Our target was a tail specific protease N-terminal domain-containing protein. The site on it was a mostly helical surface, with a cluster of aromatic side chains bordered by acidic and basic ones.

The target sequence: MNRTKLIHLFSVTLFFTVSFSSVYAQETKESGNDLLLKETIYKENKIKVLNFSLKEFDALFFEYFDKKSNPGLILTKEEYYKYTIKIAAFSDRLAALYPAEKEIAAANKKKWFAETYEDYLVYKASQKK

The starting design, a minibinder of 75 residues: QSLAEKIEAFERKHLSPEEQKLFRRLVSGEITAEQFARIFKERFGKDRLHRMLHSRAGDVLPDETKKRLFKGLMQ

A model of the two together, with the target as the first chain:
Amino acid sequence: MNRTKLIHLFSVTLFFTVSFSSVYAQETKESGNDLLLKETIYKENKIKVLNFSLKEFDALFFEYFDKKSNPGLILTKEEYYKYTIKIAAFSDRLAALYPAEKEIAAANKKKWFAETYEDYLVYKASQKK
Amino acid sequence: QSLAEKIEAFERKHLSPEEQKLFRRLVSGEITAEQFARIFKERFGKDRLHRMLHSRAGDVLPDETKKRLFKGLMQ
Repeated sequence: MNRTKLIHLFSVTLFFTVSFSSVYAQETKESGNDLLLKETIYKENKIKVLNFSLKEFDALFFEYFDKKSNPGLILTKEEYYKYTIKIAAFSDRLAALYPAEKEIAAANKKKWFAETYEDYLVYKASQKK
Repeated sequence: QSLAEKIEAFERKHLSPEEQKLFRRLVSGEITAEQFARIFKERFGKDRLHRMLHSRAGDVLPDETKKRLFKGLMQ
């Protein structure tokens, strides 16, 4: 679907000065800025993840690394961020449970939130062989 | 930054000297992920292993190793 929309938009470039600005801004957001998707996933899952048992957290990490390590499986962007952003949200729970590790937890949250689907795809490409 | 430098930085930031000794045995292949999880839990506690793994140990470990470590926590 996304490729078809992109191709269609290229076909009508001169007609849309305002649409050109809109298409350009949308493409810039999609190619370099997944922040809105990540924040949507974070908001939708924050409370659930904050209430996870330790067993539920371990299962989340296990599932993520099981799927990431499987060369026959490539997650969609939404599926990928549902893992990494839930893991980022778990760091808020760690900071609450272990105040002495608050700075480490905040750093972990930033790193997990910063993961990109593009880097995941590069990793998967190297993994296939 | 080399993998060796990443391992050293992780160890220095997140692990005590005794924890570093055991972690190096995992990284070198001397012990398996399952052995590491079992020994680490016995020496340092399950709670400490949870915190160590969530501190981005995955930055320096293969995904298969991380998967097996989290499976070991679930047992």

Nothing here was measured: every structure and binding outcome came from computation. Each mutant was built on the best design so far, which we'll call the baseline, and compared with it. Changes always refer to the binder.

We begin with M74K, in the binder's fifth helix, where methionine lay against the target's Asp58, Ala59 and Phe62. The mutant was predicted to bind far worse. It could not be placed reliably on the target. Despite the nearby acid, a charged tip probably suited this partly nonpolar patch poorly.

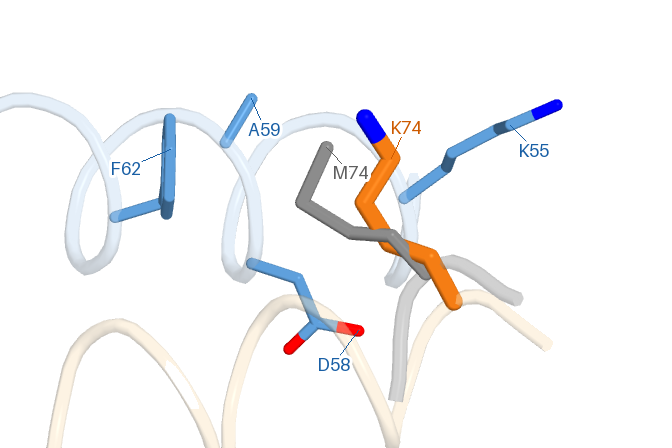
M74K overlaid on the baseline pose, with the old side chain gray, the new one orange, and target Lys55, Asp58, Ala59 and Phe62 blue. These views use one predicted model apiece and draw its polar contacts as dashes; the text follows the consensus of the predictions, so the two can differ.

D63I, in the same helix, replaced an aspartate that touched the target's Phe65 and Ser69, formed a salt bridge with Lys68 and hydrogen-bonded to Tyr123. This was predicted to weaken binding greatly. No dependable pose emerged, plausibly because isoleucine could supply neither polar interaction.

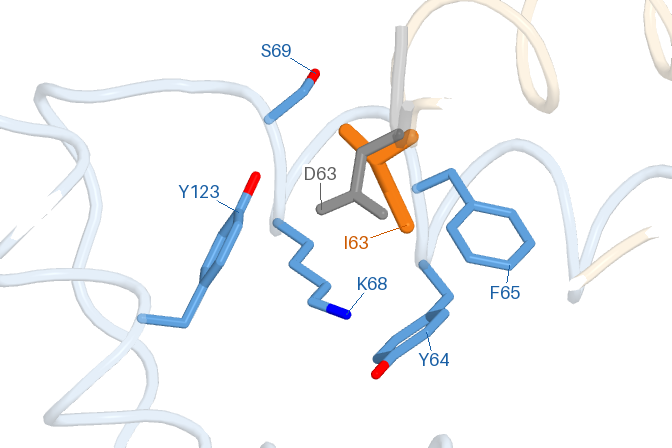
D63I overlaid near target Phe65, Lys68, Ser69 and Tyr123.

D63E gave that same partner of target Lys68 and Tyr123 one more carbon. It too was predicted to bind far worse, with an uncertain pose. Charge alone was apparently insufficient, and the acid's reach may have mattered as well.

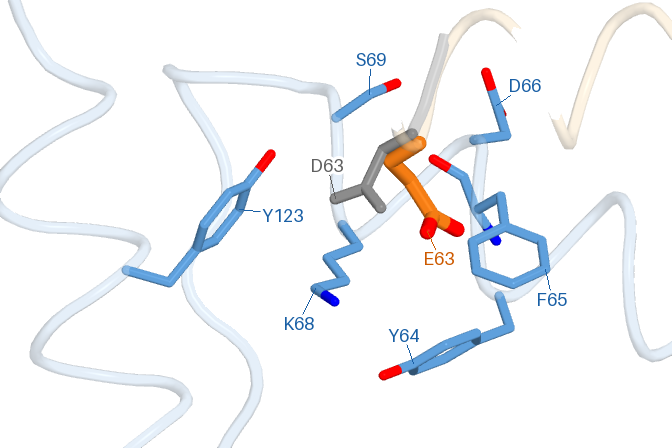
D63E overlaid near target Phe65, Asp66, Lys68 and Tyr123.

In the fourth helix, D47E came with R48A. The aspartate had hydrogen-bonded to target Tyr98, while the arginine only grazed target Glu101. The pair was predicted to weaken binding, and left the pose in doubt. A longer acid might have misplaced the hydrogen bond, but neither change was tested alone.

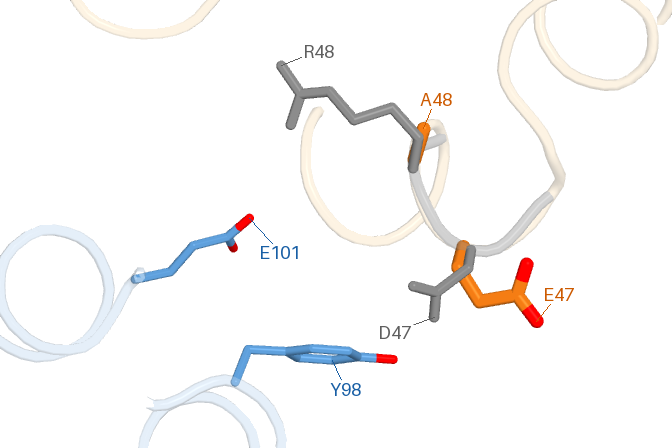
D47E and R48A overlaid near target Tyr98 and Glu101.

D63P brings us back to the aspartate linking target Lys68 and Tyr123. This mutant was predicted to bind worse, again without a reliable pose. Proline often fits near the start of a helix, which may have softened the loss, but it offered no substitute for the carboxylate.

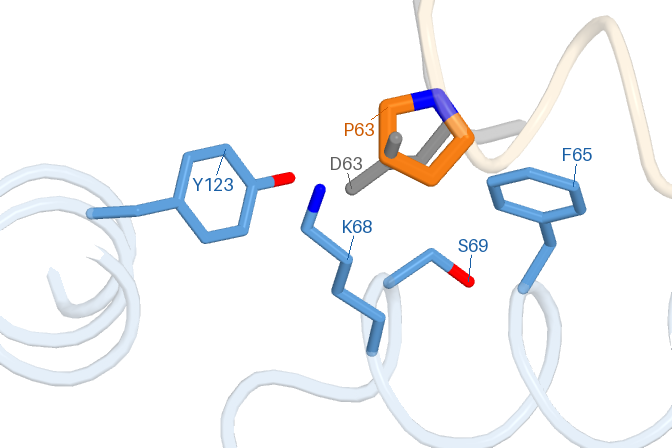
D63P overlaid near target Phe65, Lys68, Ser69 and Tyr123.

G58D altered the loop between the fourth and fifth helices, at a glycine with no consistent target contact. The change was predicted to strengthen binding, and it entered the baseline. The binder's new Asp58 rested against target Trp112, and binder Glu64 gained a hydrogen bond to target Ser69. Replacing flexible glycine may have steadied the loop while adding contact surface.

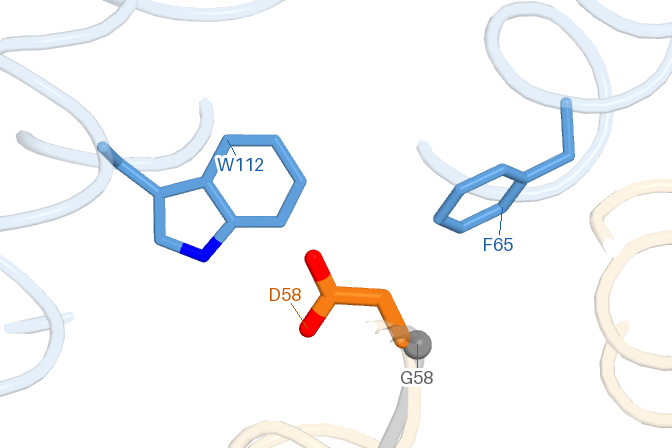
G58D beside target Phe65 and Trp112.

Next came H50R with D59E. The histidine, in the fourth helix, touched target Leu54 and hydrogen-bonded to the target's own Asp58; the loop aspartate formed a salt bridge with target Lys111. Together the changes were predicted to weaken binding sharply. With no trustworthy pose, the contacts could not tell us which was responsible.

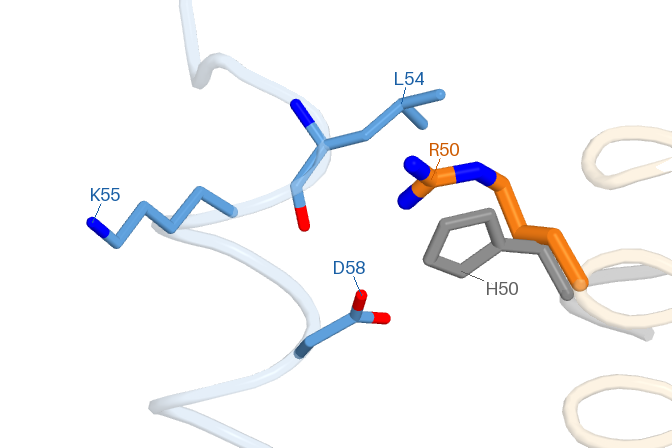
H50R overlaid near target Leu54, Lys55 and Asp58.

H50R was then paired with H54Y, one helical turn along. Binder His50 met target Leu54 and Asp58, while binder His54 lay among target Phe57, Phe61, Phe90 and Leu94, with a backbone hydrogen bond to Asn108. This mutant was predicted to bind far better and became the baseline. The arginine formed a salt bridge with target Asp58. The tyrosine hydrogen-bonded to that same acid and kept the histidine's contacts except Phe57. Engaging one carboxylate from two positions plausibly helped, though the credit belongs to the pair. Arginine's presence here also cast suspicion on D59E in the previous mutant.

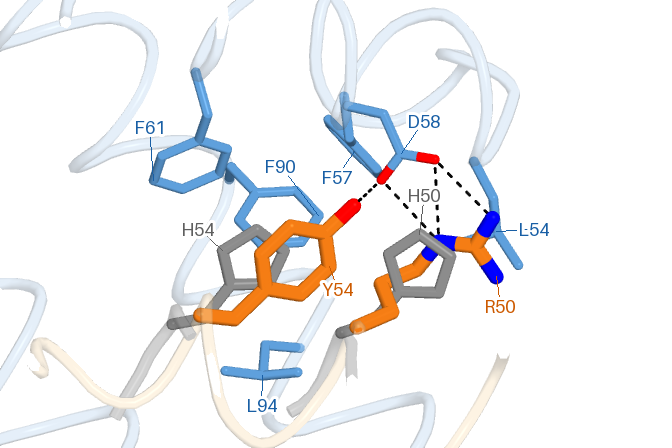
H50R and H54Y with target Leu54, Phe57, Asp58, Phe61, Phe90 and Leu94.

R50N and R56K replaced two arginines. The first paired with target Asp58; the second, in the loop, lay along target Asn108, Lys111 and Trp112 and bridged to Glu115. The result was predicted to bind far worse, and its placement was unclear. Asparagine lacked the charge and lysine the broad, flat tip, so either could have contributed.

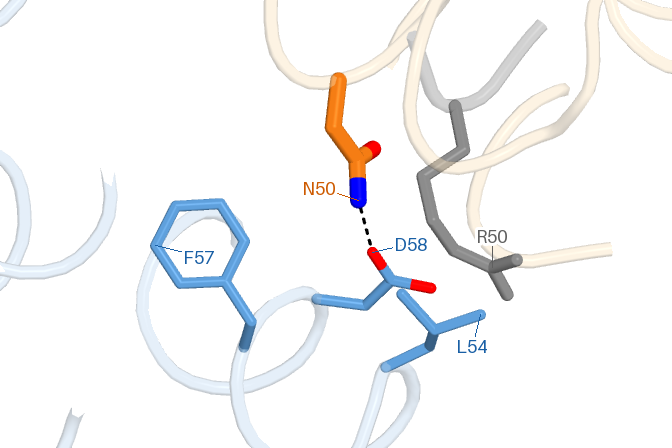
R50N with target Leu54, Phe57 and Asp58.

R50V changed only the arginine facing target Leu54 and Asp58. It was predicted to weaken binding severely, leaving no convincing pose. Valine, short, uncharged and less suited to helices, presumably could not replace that reach to the acid.

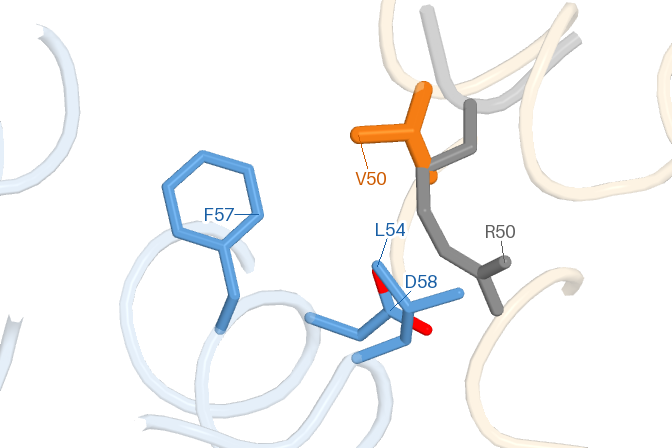
R50V with target Leu54, Phe57 and Asp58.

In the fifth helix, K67A trimmed a lysine that touched target Phe62 and Phe65 and formed a salt bridge with Asp66. The mutant was predicted to bind about equally well, so the baseline stayed. Alanine still touched all three residues, although the bridge disappeared, as did binder Glu64's hydrogen bond to target Ser69. Both seemed dispensable, perhaps because water competed for those groups.

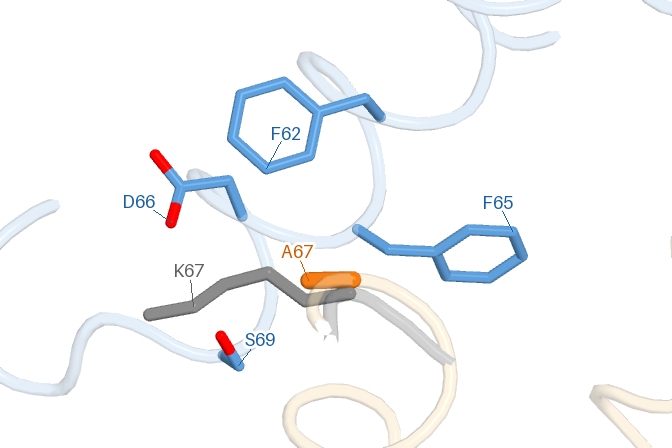
K67A with target Phe62, Phe65, Asp66 and Ser69.

E64D shortened the fifth-helix glutamate that hydrogen-bonded to target Ser69. Predicted binding was essentially unchanged, and the change was not kept. Aspartate merely brushed the serine, again suggesting that this bond contributed little.

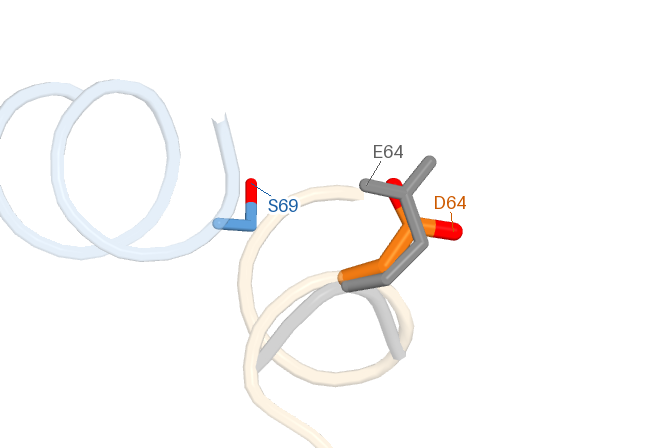
E64D beside target Ser69.

S55N came with K67W. The serine, in the fourth helix, skimmed target Ile104 and Asn108, and the lysine met target Phe62, Phe65 and Asp66. This combination was predicted to bind far worse. Asparagine made only glancing contacts. Tryptophan kept the lysine's neighbours without the salt bridge and hydrogen-bonded to target Ser69, which lost its bond to binder Glu64. Since alanine had been tolerated, the missing bridge was an unlikely cause; tryptophan's bulk or the asparagine could have been.

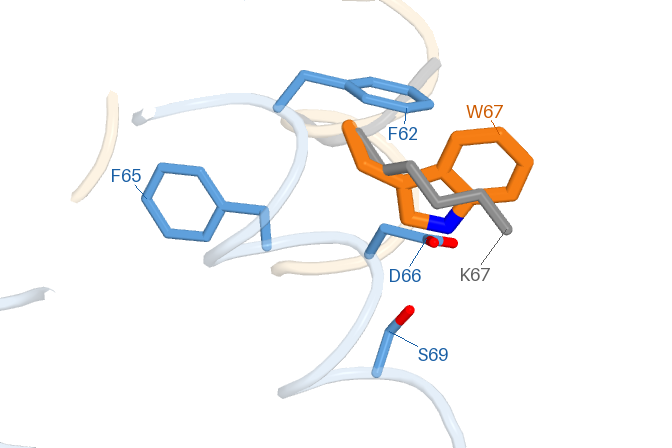
K67W with target Phe62, Phe65, Asp66 and Ser69.

K13Y and L73F replaced a first-helix lysine that grazed target Ile104 and a fifth-helix leucine resting on target Asp58. They were predicted to weaken binding greatly. Both rings kept those contacts, but among other shifts, binder Asp63 lost its packing against target Phe65 and Ser69, and binder Lys67 left target Phe62. The fifth helix may have been nudged aside, though we cannot single out either change.

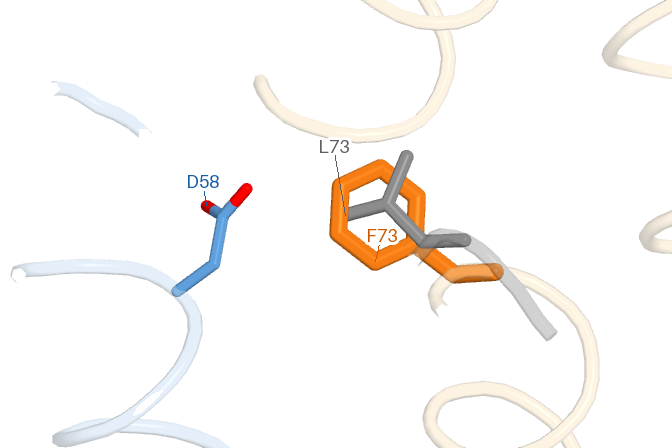
L73F beside target Asp58.

K66M changed a fifth-helix lysine lying against target Phe65. The mutant was predicted to bind better and was carried forward. Methionine kept that contact, while binder Asp58 regained contact with target Trp112, and binder Phe70 with target Asp58. A flexible, uncharged chain probably suited the aromatic ring better.

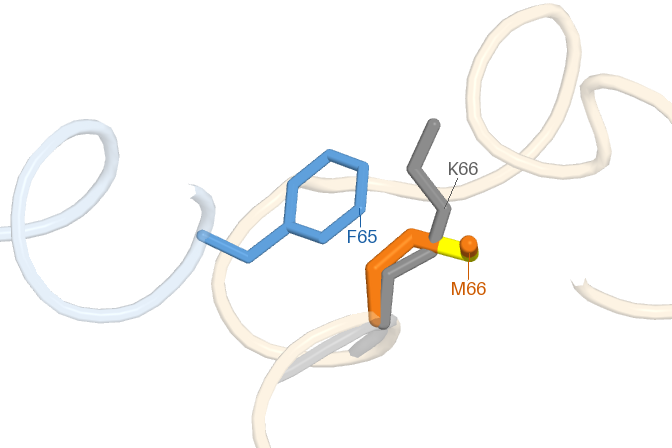
K66M beside target Phe65.

One turn along, F70D replaced a ring nestled among target Asp58, Phe61, Phe62 and Phe65. This was predicted to weaken binding. Aspartate reached only Phe61 and Phe62, although binder Met66 now also touched target Phe61. The likely costs were lost nonpolar packing and a charge placed among aromatic rings.

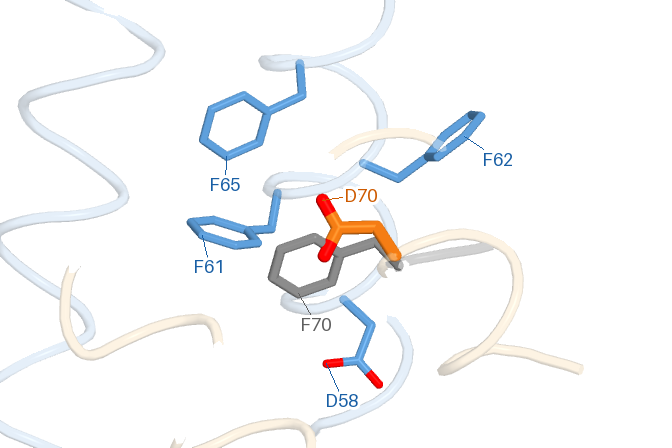
F70D with target Asp58, Phe61, Phe62 and Phe65.

Y54R exchanged the fourth-helix tyrosine that hydrogen-bonded to target Asp58 and lay against Phe61 and Leu94. The mutant was predicted to bind far worse, with no settled pose. Arginine could in principle pair with the acid, but this largely nonpolar pocket seemed to prefer a ring.

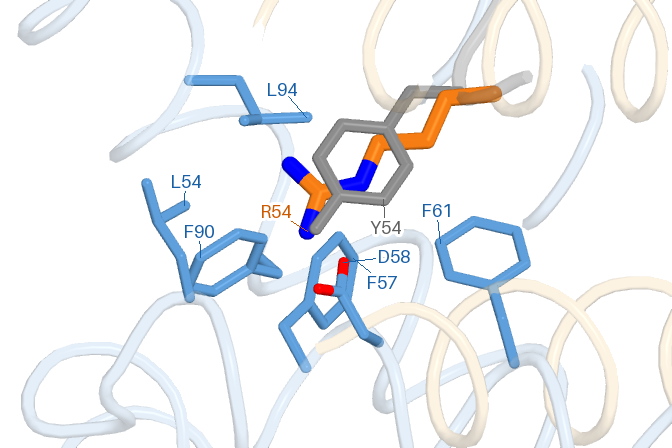
Y54R overlaid near target Phe57, Asp58, Phe61, Phe90 and Leu94.

E64D and M66W altered the fifth-helix residues facing target Ser69 and Phe65, respectively. The pair was predicted to weaken binding sharply. Aspartate had no lasting contact, while tryptophan reached target Phe61 as well as Phe65. Elsewhere, binder Arg56, Asp58 and Asp63 lost contact with target Asn108, Trp112 and Phe65, respectively. Because E64D alone had been neutral on an earlier baseline, the bulky tryptophan was the likelier cause.

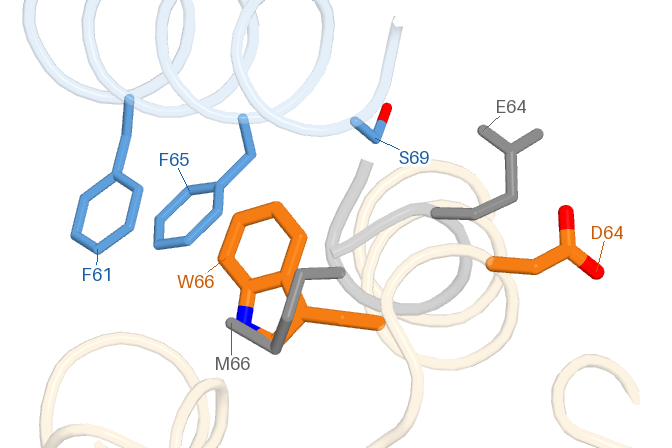
E64D and M66W with target Phe61, Phe65 and Ser69.

The best design overall therefore carried H50R, H54Y, G58D and K66M, and was predicted to bind far better than the start.

Its sequence: QSLAEKIEAFERKHLSPEEQKLFRRLVSGEITAEQFARIFKERFGKDRLRRMLYSRADDVLPDETMKRLFKGLMQ

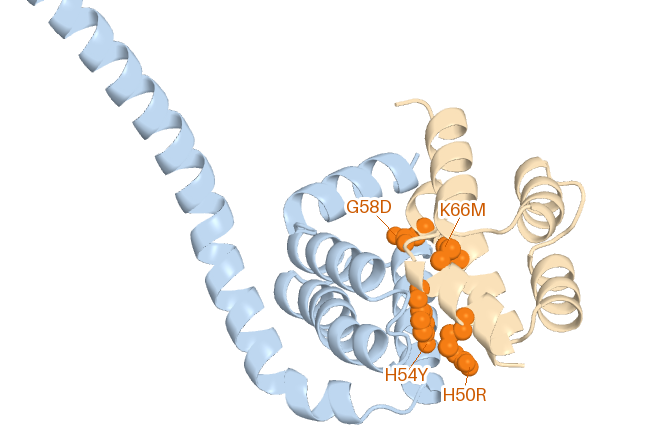
The final complex, with the target pale blue, the binder pale orange, and side chains that differ from the start as orange spheres.

So what did this target want from a binder? The predictions favored Arg50 and Tyr54 together on the binder's fourth helix, both engaging target Asp58, with the ring against target Phe61 and Leu94. On the fifth helix they favored nonpolar Met66, Phe70 and Met74 over the target's phenylalanines, and specifically aspartate at position 63, facing target Lys68 and Tyr123. In the binder's loop, aspartate was preferred to glycine at 58. Binder Asp47, Arg56 and Asp59 looked worth keeping for their polar contacts, though each was changed only as part of a pair.

The predictions argued against charge at binder positions 70 and 74, arginine at 54, and a short, neutral side chain at 50. Positions 64 and 67 tolerated smaller residues, whereas mutants with large rings at 66, 67 or 73 fared poorly, always alongside a second change. On this aromatic surface, the predictions favored side chains matched in length and chemistry over added bulk.